The target is the SCP2 domain-containing protein from Caenorhabditis bovis, possibly just one domain of it.

Target sequence: MPSKELSSNFIFGVMRSEIEEGKNEALEKIKGVIEIRITVEGIEKLVFTFDLRSRPGIAKREKLEPKPDAMMTIEDENFVKICSGDLDPVQAFIMRKFVARGDFLLMQNIVAIIGQALRNERRRRREKAAQNPVPEITAHQRAQSVEQH

Starting minibinder: VSQEEIQRQVRRRFLARNPQYREDYAEYEAEEAEAEDEELSEEDEEEVDRLLRILERLARERNRKLAAQ

The two are predicted to dock like this:
Amino acid sequence: MPSKELSSNFIFGVMRSEIEEGKNEALEKIKGVIEIRITVEGIEKLVFTFDLRSRPGIAKREKLEPKPDAMMTIEDENFVKICSGDLDPVQAFIMRKFVARGDFLLMQNIVAIIGQALRNERRRRREKAAQNPVPEITAHQRAQSVEQH
Amino acid sequence: VSQEEIQRQVRRRFLARNPQYREDYAEYEAEEAEAEDEELSEEDEEEVDRLLRILERLARERNRKLAAQ
Repeated sequence: MPSKELSSNFIFGVMRSEIEEGKNEALEKIKGVIEIRITVEGIEKLVFTFDLRSRPGIAKREKLEPKPDAMMTIEDENFVKICSGDLDPVQAFIMRKFVARGDFLLMQNIVAIIGQALRNERRRRREKAAQNPVPEITAHQRAQSVEQH
Repeated sequence: VSQEEIQRQVRRRFLARNPQYREDYAEYEAEEAEAEDEELSEEDEEEVDRLLRILERLARERNRKLAAQ
């Protein structure tokens, strides 16, 4: 089960860095345990847990005890789209693109913070590329550019 | 009342107030039309109202962003 190859795994890494640095002001207002289950064709491939009851928080690739305050199950492609801003959360909820339990406001706030963190990370990578002009576009860099828009 | 029932009633109420989203739900309309709403406790009614307000806020924010593009 090659969970490392999923786009959601990259997003988790970005968010883990935000949580572990402990400098994101938006996270100061968030308390709770959030669990996100990533599926591919209905089969769970990844689980992320953000434990934000303390600062700095903890991010893990496993289900934690106690039970989460908010939980979401979502396909990899839809999670990526919501975090990227390519899929509206209201439309996704209405189209039954995810299942959510518990504190929906907490989940909405976490997804919004993830989205901003992802946009900031993409900006940093573009600025680095500009400071170090040319190497030619690789297949990986081309795929990232398309995903961003 | 289960979370699934709360979400189902939230969707039903949201779509009644925001018919522009009915096309997004068309795939599931037949099964939803046959479902009967379970009676909600006062606490569950408050939860439905809270979720509905959150969804409508998100919908307004999306429309505002689209208009600003």

Every structure and every effect on binding described here is a computational prediction, and none has been measured.

Round 1 makes R11L in the binder's first helix. Arg11 lies against the target's Phe93, Ile94 and Arg96 and hydrogen-bonds to the Phe93 backbone. The mutant is predicted to bind more weakly, so the starting design remains the reference, the best so far. No reliable pose emerges. Leucine removes the repulsion between the arginines, but its shorter reach and lack of a hydrogen-bond donor probably cost more.

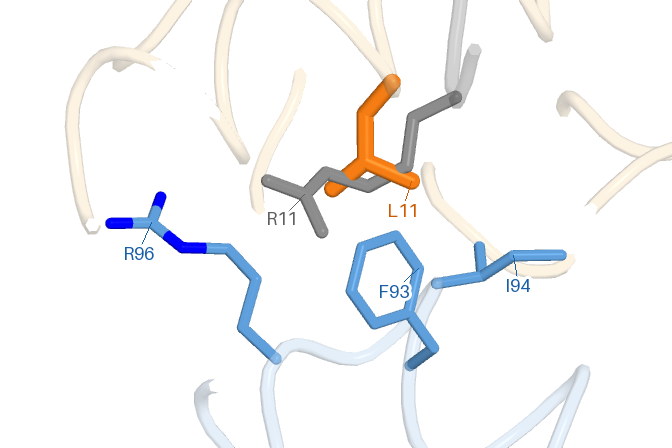
R11L beside Phe93, Ile94 and Arg96, with the old side chain in gray, the new one in orange and target residues in blue. In every panel, a dashed line is a polar contact in that particular model; the discussion ignores those that don't recur across predictions.

Round 2 combines Q7V, Y21V and R57L. The binder's Gln7 rests on target Phe93 and hydrogen-bonds to the Ala100 backbone, Tyr21 covers target Val90 and Gln91, and Arg57 grazes target Leu105. The result is a predicted loss. The binder cannot be placed with confidence, and although valine cannot make the Gln7 hydrogen bond, any of the three mutations could be responsible.

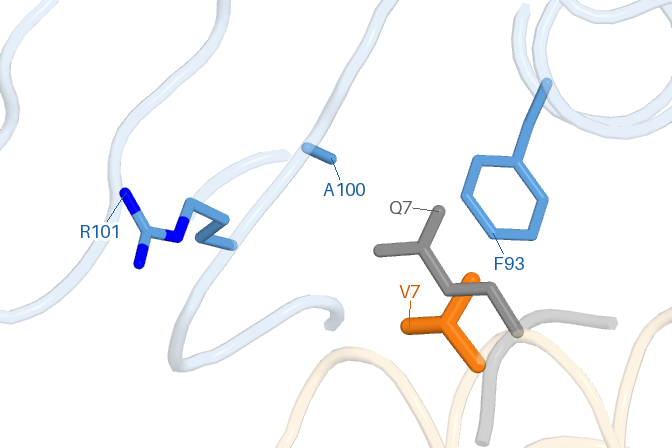
Q7V with target Phe93, Ala100 and Arg101.

Round 3 tries Q7F, R11T and L15A, all in helix 1. Gln7 and Arg11 hydrogen-bond to the target backbone at Ala100 and Phe93, while Leu15 only brushes target Ile94. This variant scores below the reference. Its pose is also uncertain, plausibly because phenylalanine cannot donate the first bond and threonine is too short for the second.

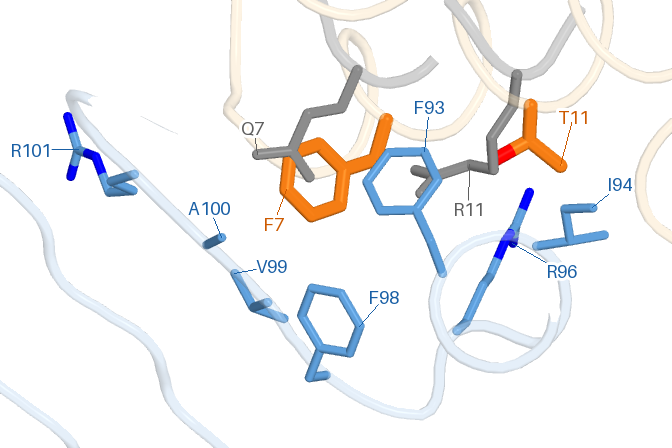
Q7F and R11T with target Phe93, Ile94, Arg96 and Phe98 through Arg101.

Round 4 tests Q7H alone, replacing the glutamine that links target Phe93 and Ala100. It gives a predicted gain and becomes the reference. His7 keeps both the Phe93 contact and the backbone hydrogen bond, and adds packing against Val99 and Ala100 on the target's strand. A flat ring with a polar nitrogen seems to suit a site that offers both a greasy surface and exposed backbone.

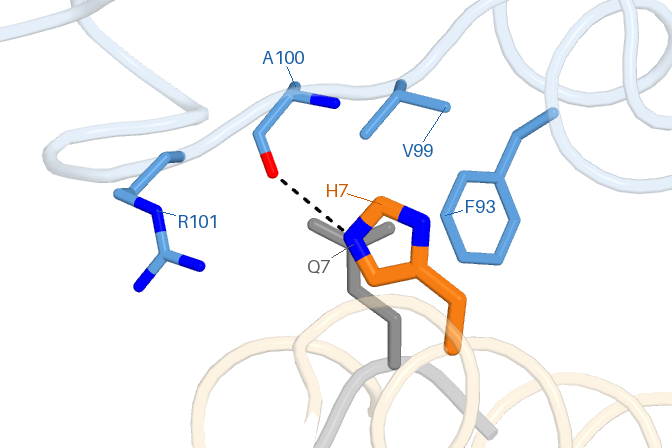
Q7H with target Phe93, Val99, Ala100 and Arg101.

Round 5 makes R64A in helix 3, where Arg64 has no lasting contact with the target. The prediction is essentially unchanged, and the mutation is not kept. Ala64 is equally uninvolved. Elsewhere, the salt bridge from binder Glu31 to target Arg96 disappears without evident cost, suggesting that it is not essential.

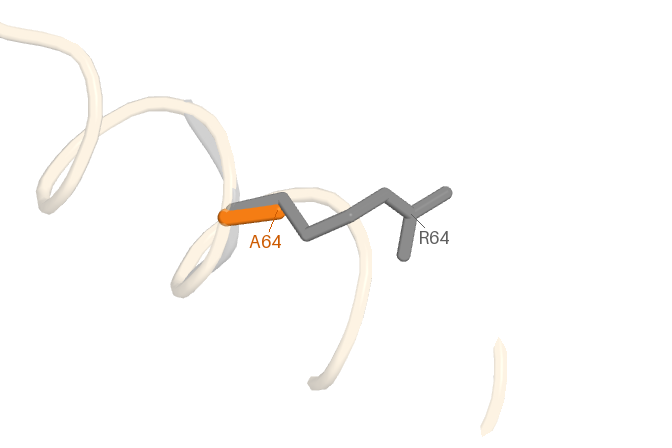
R64A, with no target residue near enough to draw.

Round 6 brings K65R to the neighboring position, another without a stable target contact. It scores level with the reference, which stays. Arg65 just reaches target Asp88, and despite the opposite charges, such a glancing encounter probably adds little.

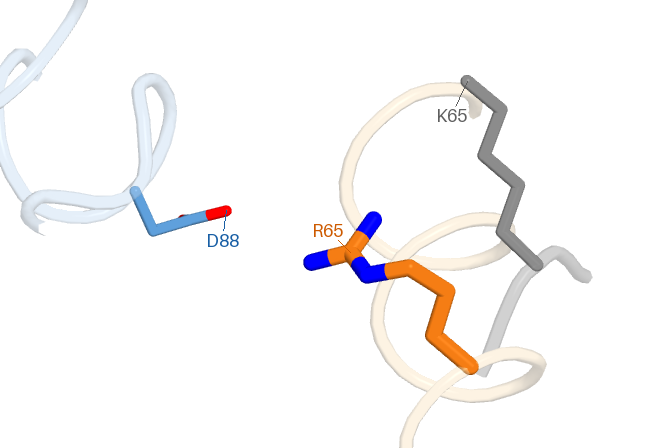
K65R with target Asp88.

Round 7 introduces I54V in helix 3, where Ile54 sits against target Phe104. The variant comes out ahead in the prediction and is carried forward. Val54 touches both Phe104 and Leu105. Trimming a methyl group may let the helix settle better onto this hydrophobic patch in the present background.

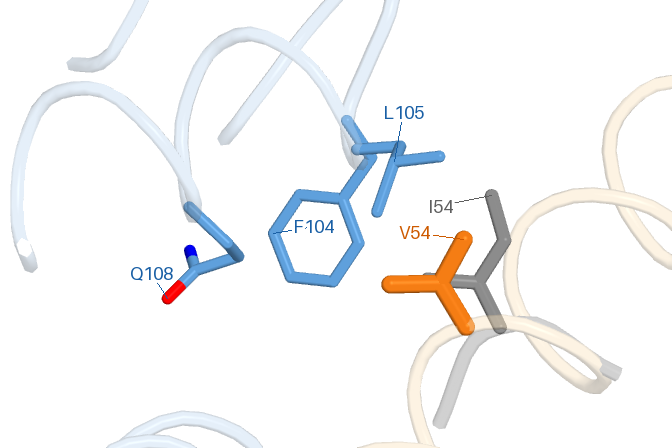
I54V with target Phe104, Leu105 and Gln108.

Round 8 makes Q3Y near the binder's N-terminus. Gln3 lies along target Val99 and Arg101, hydrogen-bonding to Arg101 and to the Ala100 backbone. The predicted effect is negative, and the mutation is dropped. Tyr3 retains only the packing on Arg101. The edge of this strand apparently favors a flexible amide that can pair with its polar groups.

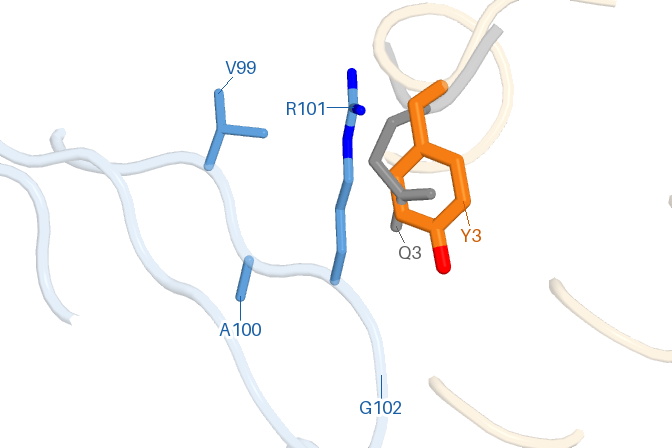
Q3Y with target Val99, Ala100, Arg101 and Gly102.

Round 9 groups H7Q, L55Y and L58F. His7 contacts target Phe93, Val99 and Ala100; Leu55 sits among target Val90, Phe93 and Phe104; and Leu58 meets target Val90 and Gln108. The variant is predicted to bind much more weakly and is set aside. Gln7 gives up the histidine's extra packing, and both new aromatics lose Val90, with Phe58 lying against Leu105 and Gln108 instead. The rings may be too bulky here, but their effect cannot be separated from the reversal at position 7.

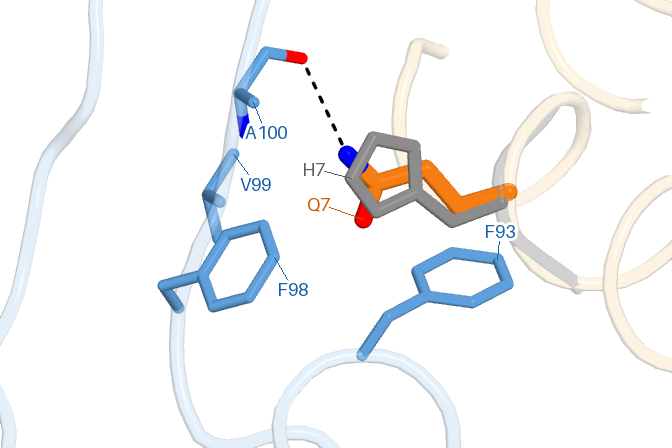
H7Q with target Phe93, Phe98, Val99 and Ala100.

Round 10 applies Y28W, E31D and L55R. In helix 2, Tyr28 rests on target Met95 and Arg96 and hydrogen-bonds to the Met95 backbone, while Glu31 pairs with Arg96. Leu55 occupies the target's Val90, Phe93 and Phe104 cluster. The predicted loss is large, and the reference holds. There is no trustworthy pose to inspect. A charge pushed into that hydrophobic cluster is the obvious suspect, though the helix 2 mutations may contribute.

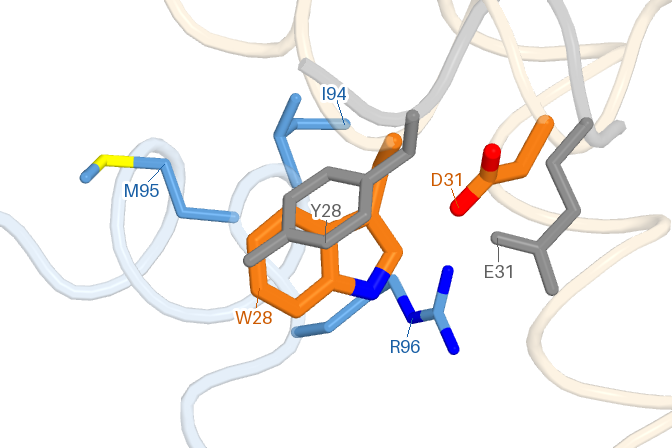
Y28W and E31D with target Ile94, Met95 and Arg96, the variant overlaid on the earlier design's pose.

Round 11 tests V54K, at the valine touching target Phe104 and Leu105. It scores far below the reference. Lys54 keeps Phe104 but loses Leu105. Since this is a lone mutation, it argues that the patch wants a compact nonpolar partner and accommodates a long, charged one poorly.

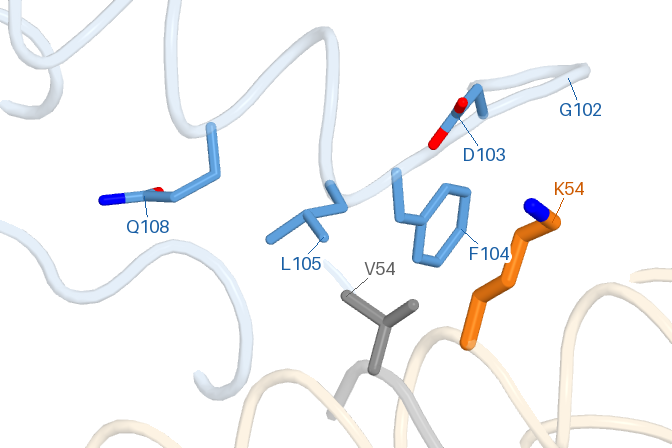
V54K with target Gly102, Asp103, Phe104, Leu105 and Gln108.

Round 12 combines E4A, Y28V and L51I. Glu4 has no persistent target contact, Tyr28 lies on target Met95 and Arg96 with its backbone hydrogen bond, and Leu51 touches target Phe104. The variant is predicted to bind more tightly and becomes the reference. Ala4 stays clear of the target, Val28 sits on Ile94 and Met95, and Ile51 spans Phe93 and Phe104. Binder Val54 also picks up target Gln108. Better hydrophobic fit may outweigh what is lost: the backbone hydrogen bonds of Tyr28 and Arg11, and the contact of Tyr21 with target Val90. No single mutation can take the credit.

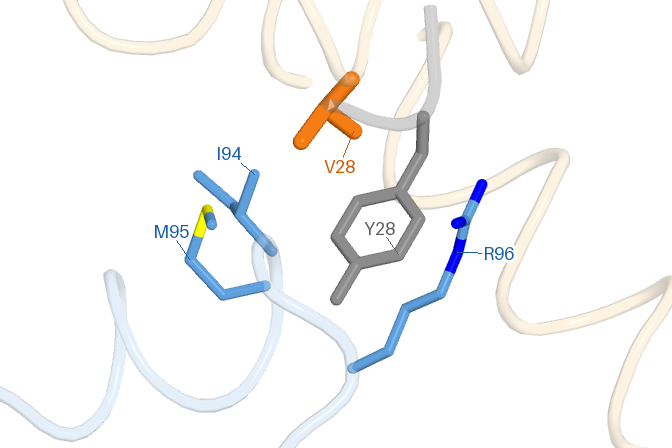
Y28V with target Ile94, Met95 and Arg96.

Round 13 makes V54I, restoring the original residue where valine now touches target Phe104, Leu105 and Gln108. The predicted effect is neutral, so valine stays. Ile54 loses Gln108 but holds both hydrophobic partners, whereas just before round 7 it reached only Phe104. The advantage of valine thus appears to depend on its surroundings.

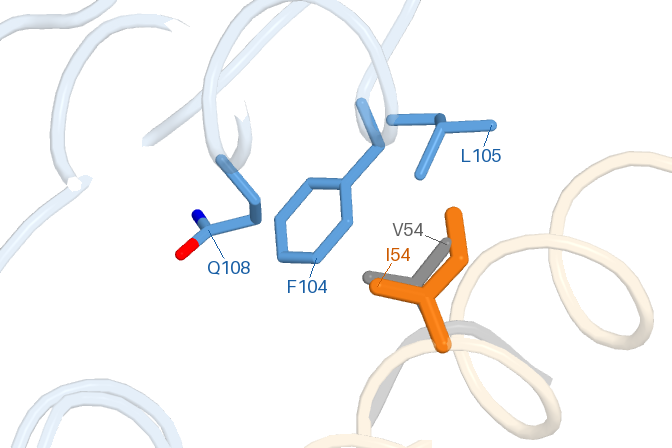
V54I with target Phe104, Leu105 and Gln108.

Round 14 reverses a charge with R11E. Arg11 still lies across target Phe93, Ile94 and Arg96, close to the latter's positive charge. The mutant comes out far behind in the prediction. Glu11 does form a salt bridge with Arg96, but the packing at this position vanishes. Binder His7 also leaves target Val99 and Ala100 and hydrogen-bonds to the Phe93 backbone instead. As with R11L, the likely lesson is that arginine's long side chain is worth more than relief from charge repulsion.

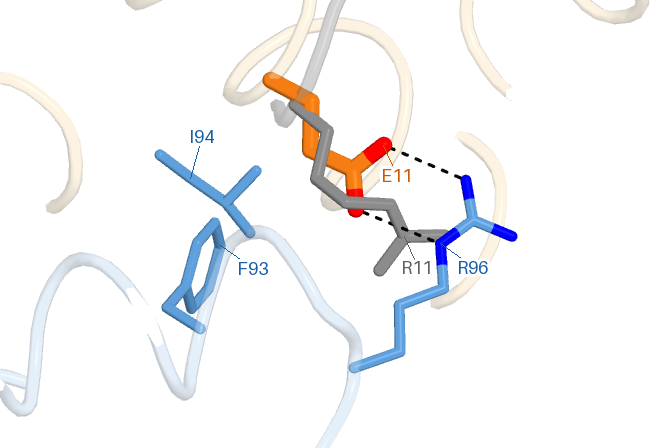
R11E with target Phe93, Ile94 and Arg96.

Round 15 joins Q3L, I51Q and V54I. Gln3 hydrogen-bonds to the target's Ala100 backbone and rests on Arg101, Ile51 bridges target Phe93 and Phe104, and Val54 meets target Phe104, Leu105 and Gln108. A large predicted loss follows. Leu3 lies along Val99 to Arg101 without the hydrogen bond, while Gln51 bonds to the Ala100 backbone but abandons Phe93. Ile54 again lacks Gln108, and binder Leu55 and Leu58 lose Phe104 and Val90, respectively. Because V54I was neutral alone, the swapped polarities at positions 3 and 51 are the likelier cause.

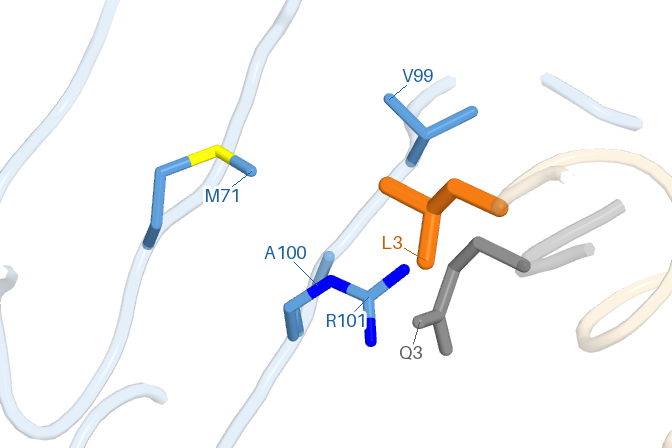
Q3L with target Met71, Val99, Ala100 and Arg101.

Round 16 tries R11E, L15M and L55Y. Arg11 covers target Phe93, Ile94 and Arg96, Leu15 skims target Ile94, and Leu55 nestles against target Val90, Phe93 and Phe104. This combination also scores far below the reference. No dependable pose is found. R11E alone was enough for a large predicted loss, so little can be concluded about the other two mutations.

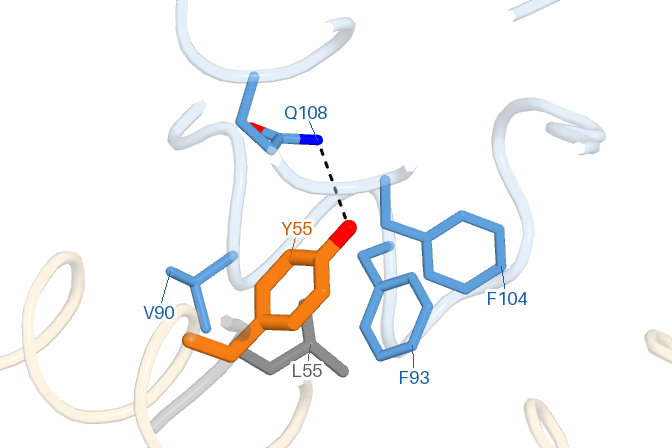
L55Y with target Val90, Phe93, Phe104 and Gln108.

Round 17 makes E31D, E47L and L58S. Glu31 forms a salt bridge with target Arg96, Glu47 grazes target Gly102, and Leu58 contacts target Val90 and Gln108. The predicted effect is negative, leaving the reference in place. Asp31 preserves the salt bridge and Leu47 remains peripheral. Ser58 hydrogen-bonds to Gln108 but no longer covers Val90. Binder Arg11 regains its bond to the target's Phe93 backbone, while Ile51 loses Phe93. The new hydrogen bonds probably fail to repay the lost hydrophobic packing, though the mutations are not tested separately.

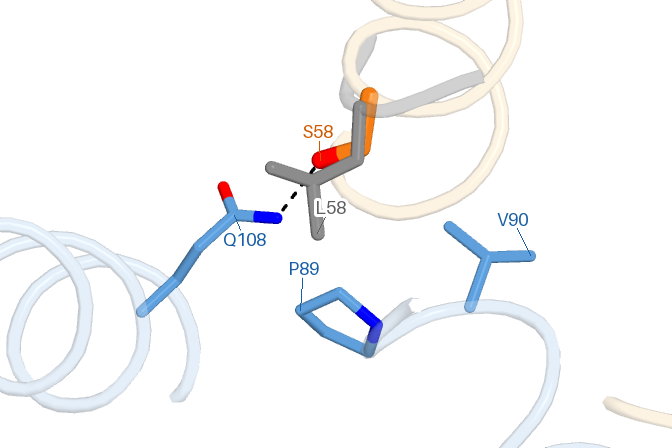
L58S with target Pro89, Val90 and Gln108.

The best design overall is the one from round 12, carrying E4A, Q7H, Y28V, L51I and I54V. It scores far above the starting design, and its interface is predicted with confidence.

Final sequence: VSQAEIHRQVRRRFLARNPQYREDYAEVEAEEAEAEDEELSEEDEEEVDRILRVLERLARERNRKLAAQ

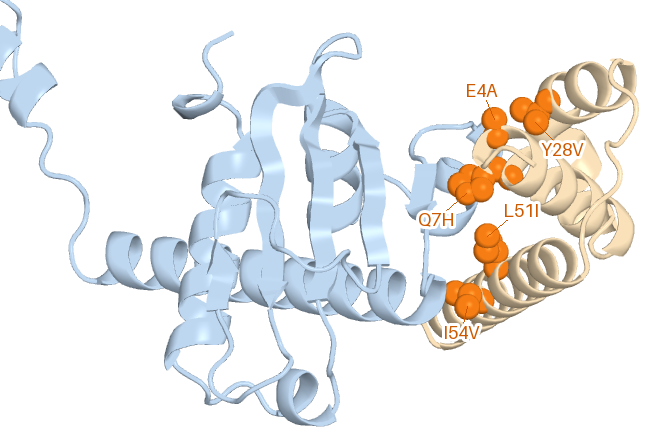
The final complex, with the target in pale blue, the binder in pale orange and the side chains that differ from the start as orange spheres.

The predictions favor a binder that covers the target's helical hydrophobic surface of Val90, Phe93, Ile94, Met95, Phe104 and Leu105. Helix 3 does this with aliphatic side chains: Ile51, valine or isoleucine at 54, Leu55 and Leu58. Val10 and Phe14 from helix 1, and Tyr25 and Val28 from helix 2, complete the cover. At the target's strand, the favored partners both pack and hydrogen-bond to the Ala100 backbone, as Gln3 and especially His7 do. Position 11 is best left as arginine, despite its proximity to target Arg96, which binder Glu31 and Glu32 engage with salt bridges.

The predictions disfavor lysine at 54, leucine or glutamate at 11 and tyrosine at 3. Less certainly, since the evidence comes from combined mutations, they disfavor purely nonpolar residues at 7 and aromatic, polar or charged replacements within the aliphatic face of helix 3. The changes tried at 64 and 65 make no appreciable difference, and a new salt bridge or hydrogen bond is not expected to help if it comes at the expense of packing.